# Minibinder design against a Bacillaceae PPC domain-containing protein

Target sequence: MSSQVTMNNQVVYGSLDVAEDLMDGILSICKEKHIHSGMVTCIGSLDTTGFTVFKVNEKNKPDGYAEPFMIDEPVELIQATGFICQDESGELDMHLHGIVERMDGSIHAGHFLRGFNKVCITVEFTIIYSHDVTAVRKYNAALNYKTISFTSKST

Starting binder, 64 residues: MTREEMEKKVRELINSEEFKKILSDYSDRFKETFDNADDNLKYLDDDELKAFLSYAEKFIEEHK

Backbone model:
Amino acid sequence: MSSQVTMNNQVVYGSLDVAEDLMDGILSICKEKHIHSGMVTCIGSLDTTGFTVFKVNEKNKPDGYAEPFMIDEPVELIQATGFICQDESGELDMHLHGIVERMDGSIHAGHFLRGFNKVCITVEFTIIYSHDVTAVRKYNAALNYKTISFTSKST
Amino acid sequence: MTREEMEKKVRELINSEEFKKILSDYSDRFKETFDNADDNLKYLDDDELKAFLSYAEKFIEEHK
């Protein structure tokens, strides 16, 4: 378990335009503004969507990801929430989950795959961030998944 | 299978004539997602890539 407290949060309000990738668009803003750690929330619409969920083995234990669910029609992006972080090489990364509604009214949710979610009309987002917290996402061999660890820059 | 082997196999599948023929029935935006495989695949971790490889294999198999 890791956690950090900061008193120096800042907020970005922004939007993505048609054809931008959901995750790459937000990460581009983070790169421009030198944001390396933060929380993202967003709503809007996507015209292509790609996400997955973790899968379980025969002992009902987590074992990688299920085959991606790909949607090639406009959807409502009801909610996405995630965390901005860096990988072990210092490159920006994001862990993002969301909920979409298709034209037939069905609801789908999952772990968004970077590069596979394109804005239909718009996506409005906020990023709550701090320069006092370091968030690094790295592979945890014991869990067989990437996890984010939070540390303080001022310790 | 190594990450390099998975990437190679995914690229072979998504660039194959079979895959592109199936994709011809999809939107241009959806097709663009697969046209630039290097830009998309490099952002997937090993577990995500393994899952996507399975998707690509079934995408062809289920449309035969």
């Amino acid at each position: 378990m890791s956690s950090q407290v900061t008193m120096n949060n800042q907020v970005v309000y922004g939007s993505l335009d048609v054809a931008e990738d959901l995750m790459d668009g937000i990460l581009s803003i983070c790169k421009e503004k030198h944001i390396h750690s933060g929380m993202v929330t967003c709503i809007g619409s996507l015209d292509t969507t790609g996400f997955t969920v973790f899968k379980v083995n025969e002992k009902n234990k987590p074992d990688g990801y299920a085959e991606p669910f790909m949607i090639d029609e406009p959807v409502e992006l009801i909610q996405a929430t995630g965390f901005i972080c860096q990988d072990e090489s210092g490159e920006l990364d994001m862990h993002l989950h969301g909920i979409v509604e298709r034209m037939d009214g069905s609801i789908h949710a999952g772990h968004f795959l970077r590069g596979f979610n394109k804005v239909c009309i718009t996506v409005e987002f906020t990023i709550i961030y701090s320069h006092d917290v370091t968030a690094v996402r790295k592979y945890n061999a014991a869990l067989n998944y990437k996890t984010i660890s939070f540390t303080s820059k001022s310790t | 299978m190594t990450r390099e082997e998975m990437e190679k196999k995914v690229r072979e599948l998504i660039n194959s004539e079979e895959f592109k023929k199936i994709l011809s029935d999809y939107s241009d935006r959806f097709k663009e997602t697969f046209d630039n495989a290097d830009d998309n695949l490099k952002y997937l971790d090993d577990d995500e890539l393994k899952a996507f490889l399975s998707y690509a294999e079934k995408f062809i198999e289920e449309h035969k």

The target is a PPC domain-containing protein from Bacillaceae. The site combines hydrophobic residues (Tyr65, Met70, Leu113, Phe116) with charged ones (Asp47, Glu67, Asp72, Arg114, Lys118), mostly in loops. The helical binder meets it with its third, fourth and fifth helices and adjoining loops.

All structures and outcomes here are model predictions, untested by experiment. Each step mutates the best design so far and is compared with it.

## 1. R29N

Binder Arg29, in helix 3, forms a salt bridge with target Asp47, hydrogen-bonds to the Val119 backbone and lies against Ala19, Thr48 and Lys118. Predicted binding is improved, and R29N is carried forward.

Asn29 hydrogen-bonds to target Asp47 and Lys118, while binder Glu32 gains a salt bridge to that lysine. A neutral amide may suit this mixed-charge patch because it can pair with the acid without repelling the base.

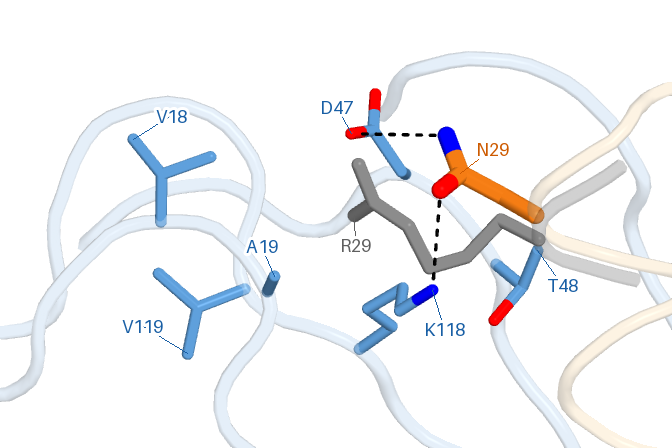
R29N beside target Asp47 and Lys118, with the old side chain gray, the new one orange and target residues blue. In every panel, a dashed line is a polar contact in that particular model; the description keeps to bonds found in a majority of the models.

## 2. Y26L/E32D/D47Y/A51G

Binder Tyr26 rests on target Asp72, and Glu32 pairs with target Lys118. In helix 5, binder Asp47 touches target Gly64 and Tyr65, and Ala51 also meets Tyr65. Predicted affinity falls sharply.

Asp32 keeps the salt bridge and Tyr47 reaches target Asn144, but Leu26 and Gly51 only graze the surface. Thinner packing and a helix-weakening glycine are plausible causes, though neither is isolated.

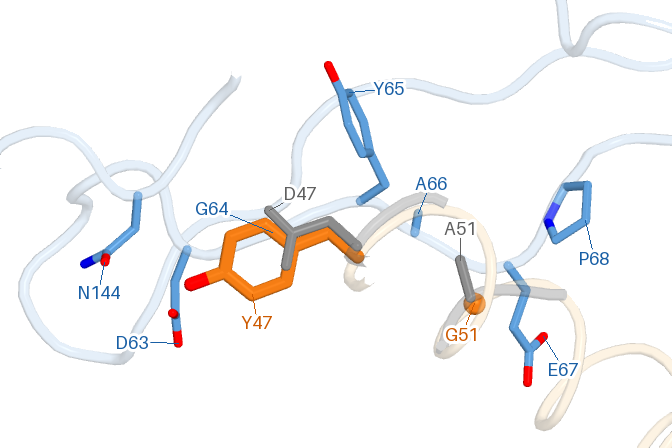
D47Y and A51G near target Gly64, Tyr65 and Asn144.

## 3. E48R

Binder Glu48, in helix 5, hydrogen-bonds to target His111 and lies against Tyr65 and Leu113. The charge reversal is expected to hurt badly.

Arg48 keeps a hydrogen bond to His111 but sits near target Arg137, and both it and binder Leu44 lose contact with Leu113. Repulsion and looser packing probably account for the drop.

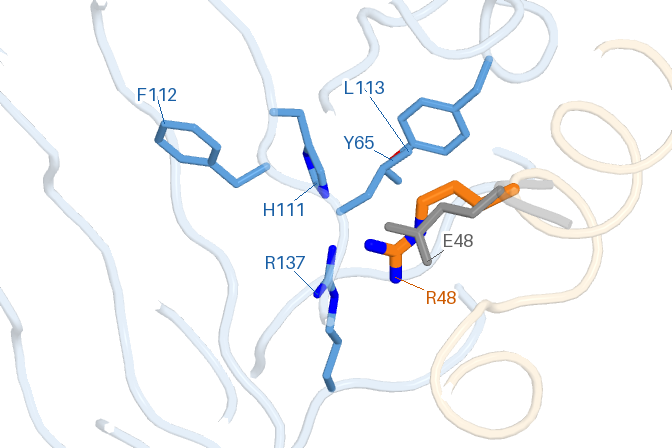
E48R among target Tyr65, His111, Leu113 and Arg137.

## 4. F30L/E32N/N40I/Y43H

Binder Phe30 spans target Thr48, Met70 and Asp72, and Glu32 pairs with Lys118. In helix 4, Asn40 skims target Gly115 and Tyr43 leans on Arg114. The variant ranks far lower.

Ile40 finds target Phe116 and His43 hydrogen-bonds to Arg114. However, Leu30 retains only Asp72 and Asn32 loses the salt bridge, losses that apparently outweigh the gains.

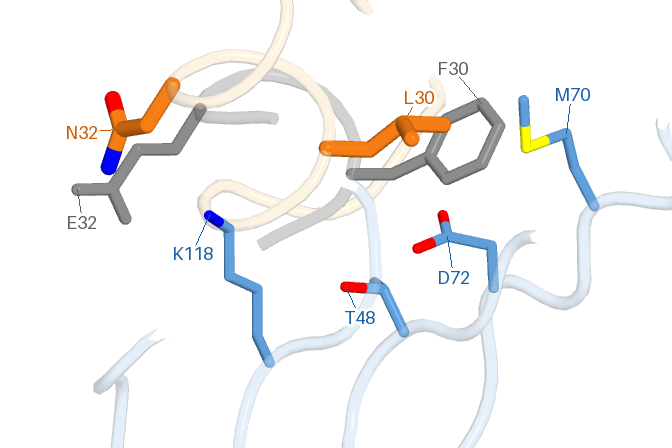
F30L and E32N with target Thr48, Met70, Asp72 and Lys118.

## 5. N40I

This step changes only Asn40, which has a glancing contact with target Gly115. Predicted binding is essentially unchanged, and the mutation is not kept.

Ile40 and binder Phe34 now meet target Phe116 as binder Ala37 leaves it, and Tyr43 gains a hydrogen bond to target Asp24. This looks like a rearrangement with no net benefit. It also suggests that N40I alone did not cause the drop in step 4.

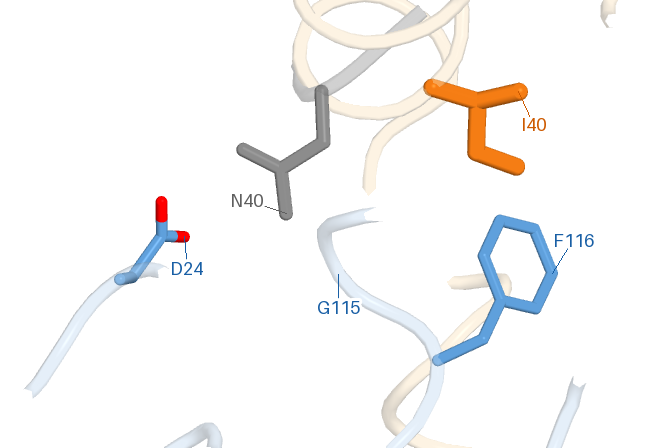
N40I near target Asp24, Gly115 and Phe116.

## 6. N29R/E32L/F52N

Binder Asn29 bonds to target Asp47 and Lys118, Glu32 pairs with the same lysine, and Phe52 in helix 5 contacts target Met70 and Phe116. This combination comes out far behind in the prediction.

The model cannot place the binder reliably, so no new contacts can be read. Arg29 allowed an interface in the starting design, which casts more suspicion on the lost acid at 32 and the polar replacement for Phe52.

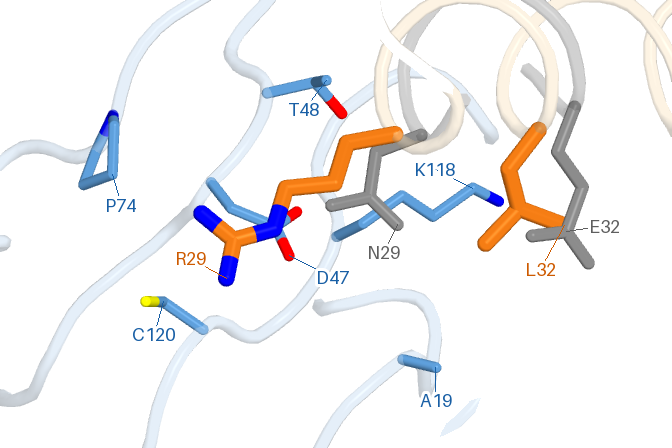
N29R and E32L in the region of target Asp47 and Lys118.

## 7. E17P/T33S/N40I/K58R

Binder Glu17, in helix 2, has no lasting contact with the target. Thr33 touches target Phe116, Asn40 brushes Gly115, and Lys58 forms a salt bridge with Glu67. Predicted affinity rises, and all four mutations are carried forward.

Ser33 adds a hydrogen bond to the target Gly115 backbone and, with binder Phe34 and Ile40, contacts Phe116. Arg58 preserves its salt bridge, Glu32 loses its own, and Pro17 stays off the interface. Since N40I was neutral alone, the gain probably involves the other mutations, perhaps a closer fit of serine to the target loop.

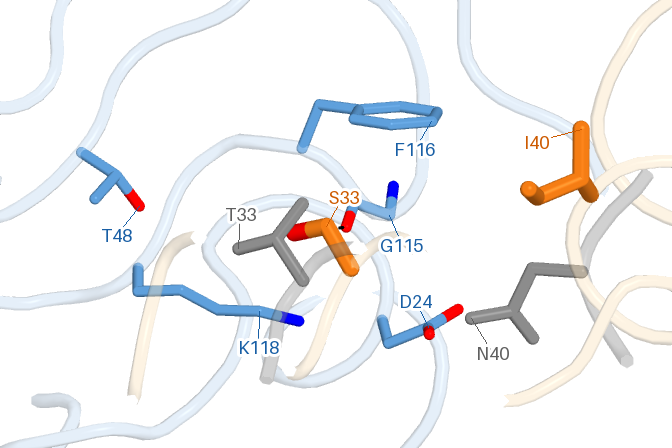
T33S and N40I around target Gly115 and Phe116.

## 8. L44W

Binder Leu44, in the loop before helix 5, sits against target Leu113. With tryptophan there, the design ranks about the same, so leucine stays.

Trp44 also reaches target Phe116 and hydrogen-bonds to the Arg114 backbone, but binder Ile40 shifts off Phe116. The position seems to have room for a large ring, whose gains may be offset by its neighbors' losses.

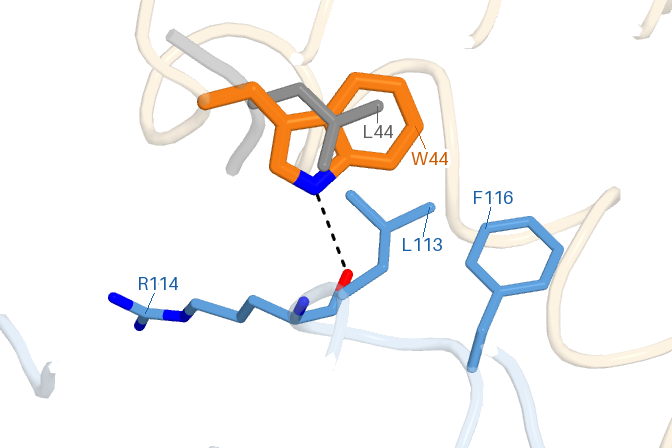
L44W beside target Leu113, Arg114 and Phe116.

## 9. S33Y

Binder Ser33 bonds to the target Gly115 backbone and touches Phe116. Predicted binding is greatly reduced.

Tyr33 hydrogen-bonds to target Thr48 and to the backbone of Phe116, Asn117 and Lys118, so its own contacts do not explain the result. Binder Phe30 does lose Thr48, hinting that the ring crowds a space better filled by serine or threonine.

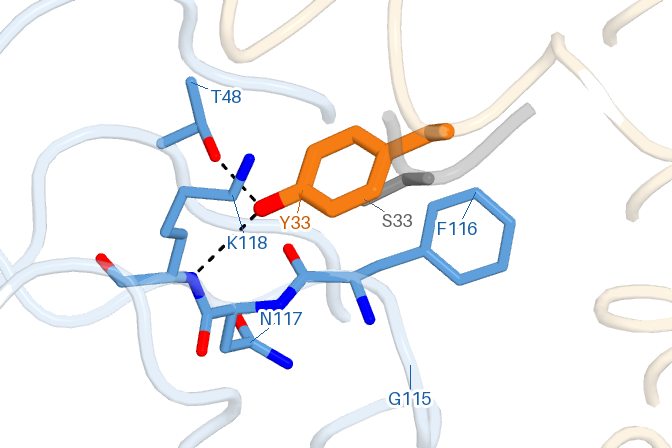
S33Y with target Thr48 and the loop from Gly115 to Lys118.

## 10. E32D/Y43K/D47Q

Binder Glu32 now only grazes target Ala19 and Lys118. Tyr43 bonds to target Asp24 and contacts Arg114 and Gly115, while binder Asp47 lies on target Gly64 and Tyr65. This variant comes out ahead in the prediction and becomes the best design so far.

Asp32 restores the salt bridge to target Lys118, and Lys43 forms one with Asp24 despite the nearby positive Arg114. Gln47 keeps the old packing and hydrogen-bonds to target Asn144, including its backbone. Each offers a plausible polar gain, but their contributions cannot be separated.

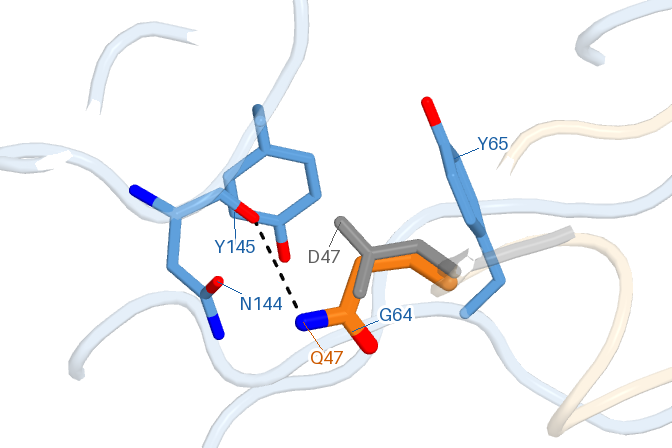
D47Q near target Gly64, Tyr65, Asn144 and Tyr145.

## 11. F34Y/Q47K/F52L

Binder Phe34 and Phe52 both contact target Phe116, with Phe52 also on Met70. Gln47 lies on target Gly64 and Tyr65 and bonds to Asn144. The changes are expected to hurt severely.

No dependable binding arrangement emerges. Altering both phenylalanines may disrupt the hydrophobic cluster around Phe116, and lysine cannot accept a hydrogen bond as glutamine can.

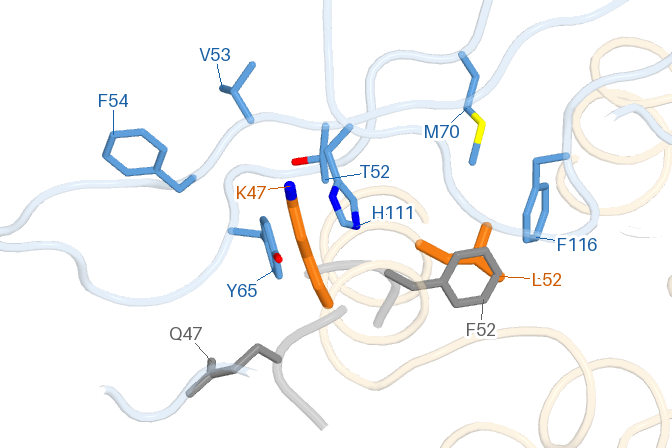
Q47K and F52L laid onto the earlier design's pose, with target Tyr65, Met70 and Phe116.

## 12. N29H/F34N/Q47R

Binder Asn29 bonds to target Asp47 and touches Lys118, Phe34 meets Phe116, and Gln47 bonds to Asn144. The design ranks much lower.

Again its placement is uncertain. Steps 11 and 12 both replace Phe34 and put a positive charge at binder position 47, so either feature could contribute, as could the other mutations.

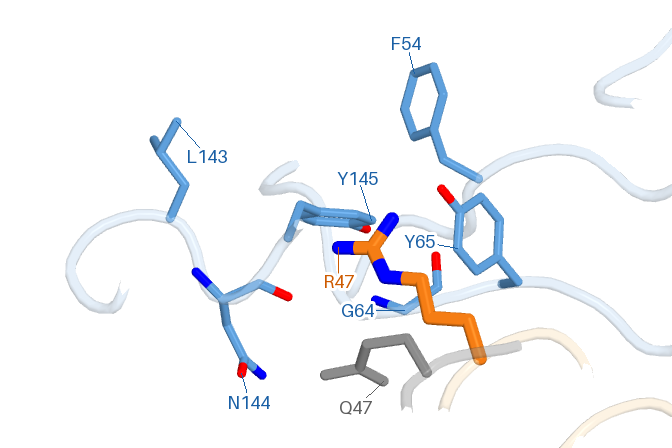
Q47R laid onto the earlier design's pose, near target Tyr65 and Asn144.

## 13. Y26K/N29L/F30L

Binder Tyr26 and Phe30 both contact target Asp72, and Phe30 extends to Thr48 and Met70. Asn29 bonds to target Asp47. Predicted affinity drops steeply.

Lys26 hardly reaches Asp72 despite its opposite charge. Leu29 sits among target Ala19, Asp47 and Lys118 with no hydrogen bond to offer, and Leu30 loses Thr48 and Met70. The patch probably suffers in both packing and polar matching.

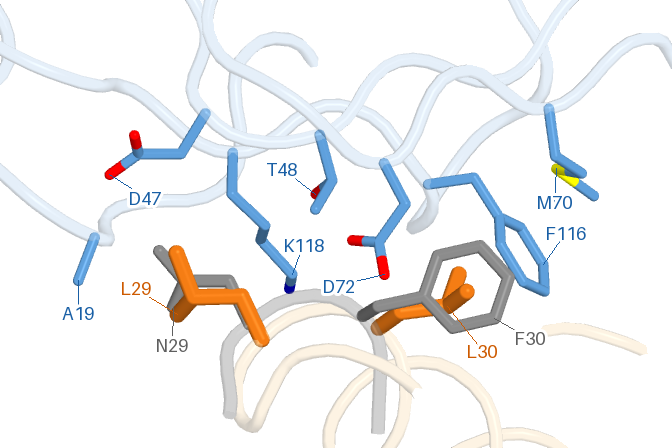
N29L and F30L with target Asp47, Thr48, Met70, Asp72 and Lys118.

## 14. D32E/L44G/E48N

Binder Asp32 pairs with target Lys118, Leu44 touches Leu113, and Glu48 bonds to His111 while contacting Tyr65 and Leu113. The result falls far behind in the prediction.

Glu32 makes no stable contact, Gly44 leaves Leu113, and Asn48 keeps only Tyr65. Binder Lys43 also loses its salt bridge to target Asp24. Glu32 was present in earlier leading designs, so the shortened side chains at 44 and 48 are likelier causes.

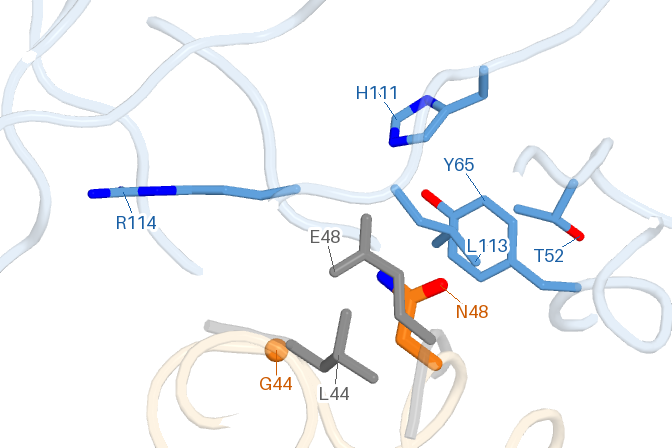
E48N and L44G around target Tyr65, His111 and Leu113.

## 15. Y26L

Binder Tyr26, in the loop before helix 3, lies against target Asp72. Predicted binding is reduced.

Leu26 makes only marginal contact there, as Lys26 did in step 13. The broad ring probably covers this edge of the site better than either aliphatic chain, and its loss may explain part of step 2.

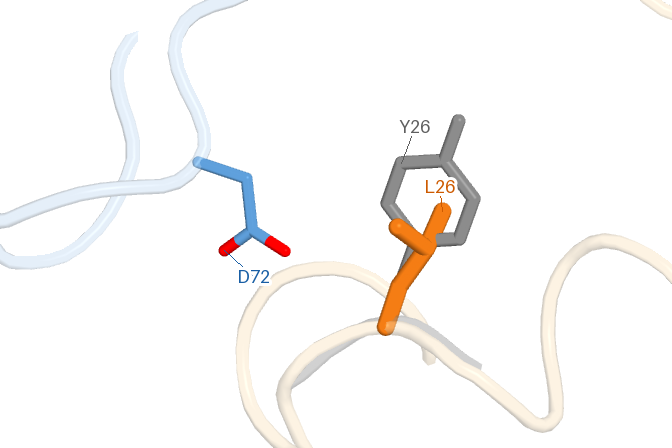
Y26L next to target Asp72.

## 16. N29T/I40D/Q47Y/F52Y

Binder Asn29 bonds to target Asp47, and Gln47 to target Asn144. Ile40 and Phe52 contact target Phe116, with Phe52 also on Met70. Together these mutations are expected to hurt considerably.

Thr29 keeps its hydrogen bond, but Asp40 leaves Phe116 and approaches the like-charged target Asp24. Tyr47 trades hydrogen bonds for contact with target Tyr145, and Tyr52 loses Met70. Repulsion and a disturbed hydrophobic patch may both contribute.

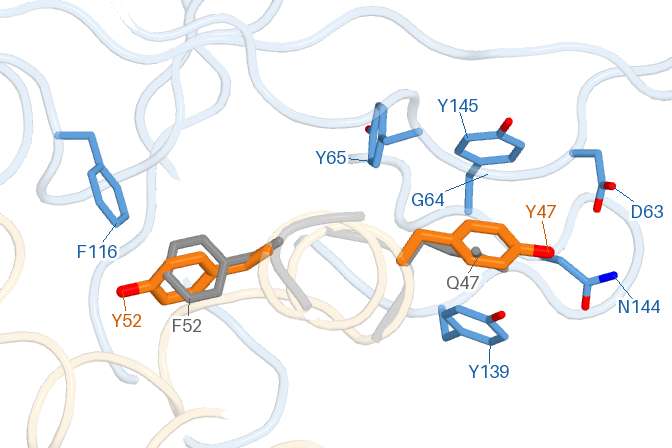
Q47Y and F52Y with target Tyr65, Phe116, Asn144 and Tyr145.

## 17. F30L

Binder Phe30, in helix 3, bridges target Thr48, Met70 and Asp72. The single mutant ranks lower.

Leu30 reaches only Asp72, and binder Phe52 also loses Met70. The ring seems both to fill this space and to support neighboring packing. This penalty likely contributed to the larger drops in steps 4 and 13.

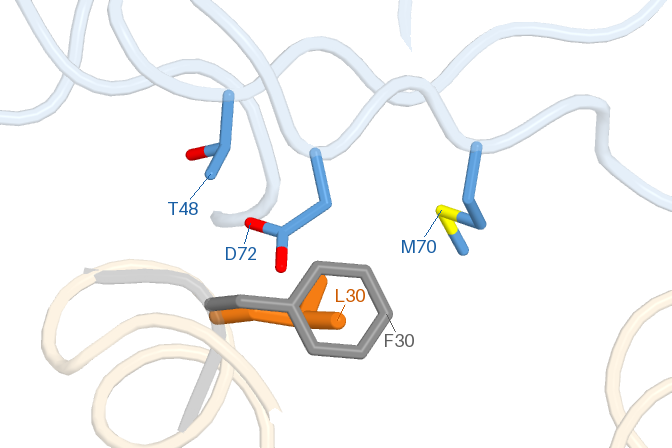
F30L among target Thr48, Met70 and Asp72.

## 18. S27L/F30L/A51E/R58I

Binder Ser27 hydrogen-bonds to target Asp72 through side chain and backbone, and Phe30 covers Thr48, Met70 and Asp72. Ala51 rests on target Tyr65, and Arg58 pairs with Glu67. Predicted affinity falls a long way.

The model finds no trustworthy placement. Beyond the cost of F30L, the variant removes polar partners for two target acids and may force too large a side chain against Tyr65.

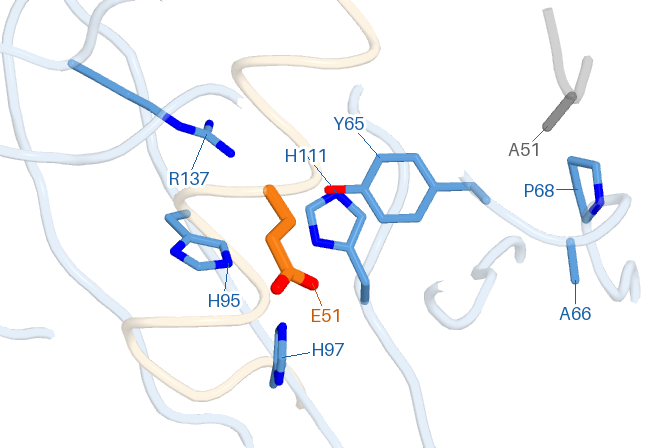
A51E laid onto the earlier design's pose, near target Tyr65, Pro68 and His111.

## 19. K43R

Binder Lys43, in helix 4, forms a salt bridge with target Asp24 while lying against Arg114. Predicted binding stays about level, and lysine is retained.

Arg43 keeps the salt bridge and the nearby like charge, adding contact with target Gly115. Either basic side chain appears to serve.

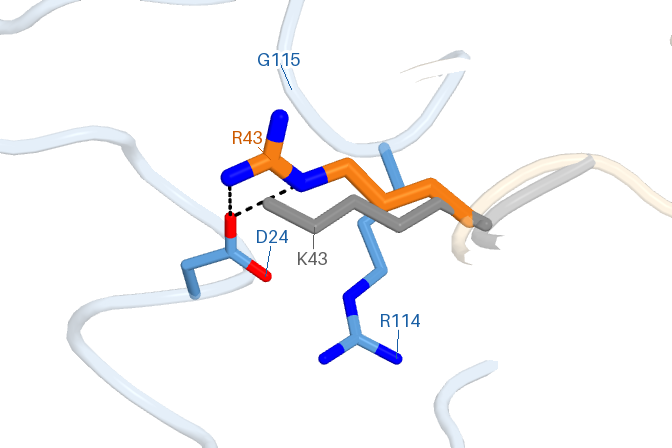
K43R with target Asp24, Arg114 and Gly115.

## The final design

The best design overall is the one from step 10, carrying E17P/R29N/E32D/T33S/N40I/Y43K/D47Q/K58R. Its predicted binding is far better than the starting design's, and its interface is modelled with confidence.

Final sequence: MTREEMEKKVRELINSPEFKKILSDYSDNFKDSFDNADDILKKLDDQELKAFLSYAERFIEEHK

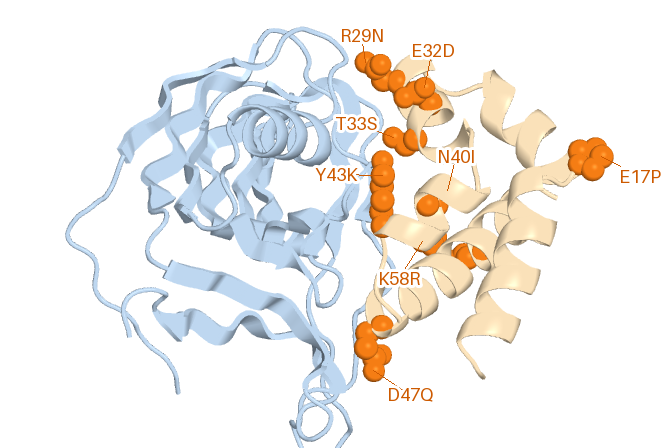
The whole final complex, with the target pale blue, the binder pale orange and side chains that differ from the start as orange spheres.

## What this target wants from a binder

The predictions favor hydrophobic cover for target Met70, Leu113 and Phe116, supplied by binder Phe30, Phe34, Ile40, Leu44 and Phe52. Single mutations support rings over leucine at 26 and 30, while 44 accepts leucine or tryptophan. The case for Phe34 and Phe52 rests on combined mutations.

Around this core, they favor matched polar groups. The clearest are a neutral Asn29 between target Asp47 and Lys118, and Glu48 at target His111. Less directly supported are Ser27 at target Asp72, Asp32 at Lys118, Gln47 at Asn144, and basic residues at 43 and 58 facing target Asp24 and Glu67. Small side chains appear to suit 33 and 51, though serine and alanine there still touch the target.

The changes to avoid are a positive charge at binder position 48, a bulky ring at 33 and loss of the rings at 26 or 30. An acid at 40, a base at 47 and glycine at 44 or 51 are also suspect, though seen only in combinations. Extra contacts alone do not ensure better predicted binding, particularly when they come at a neighbor's expense.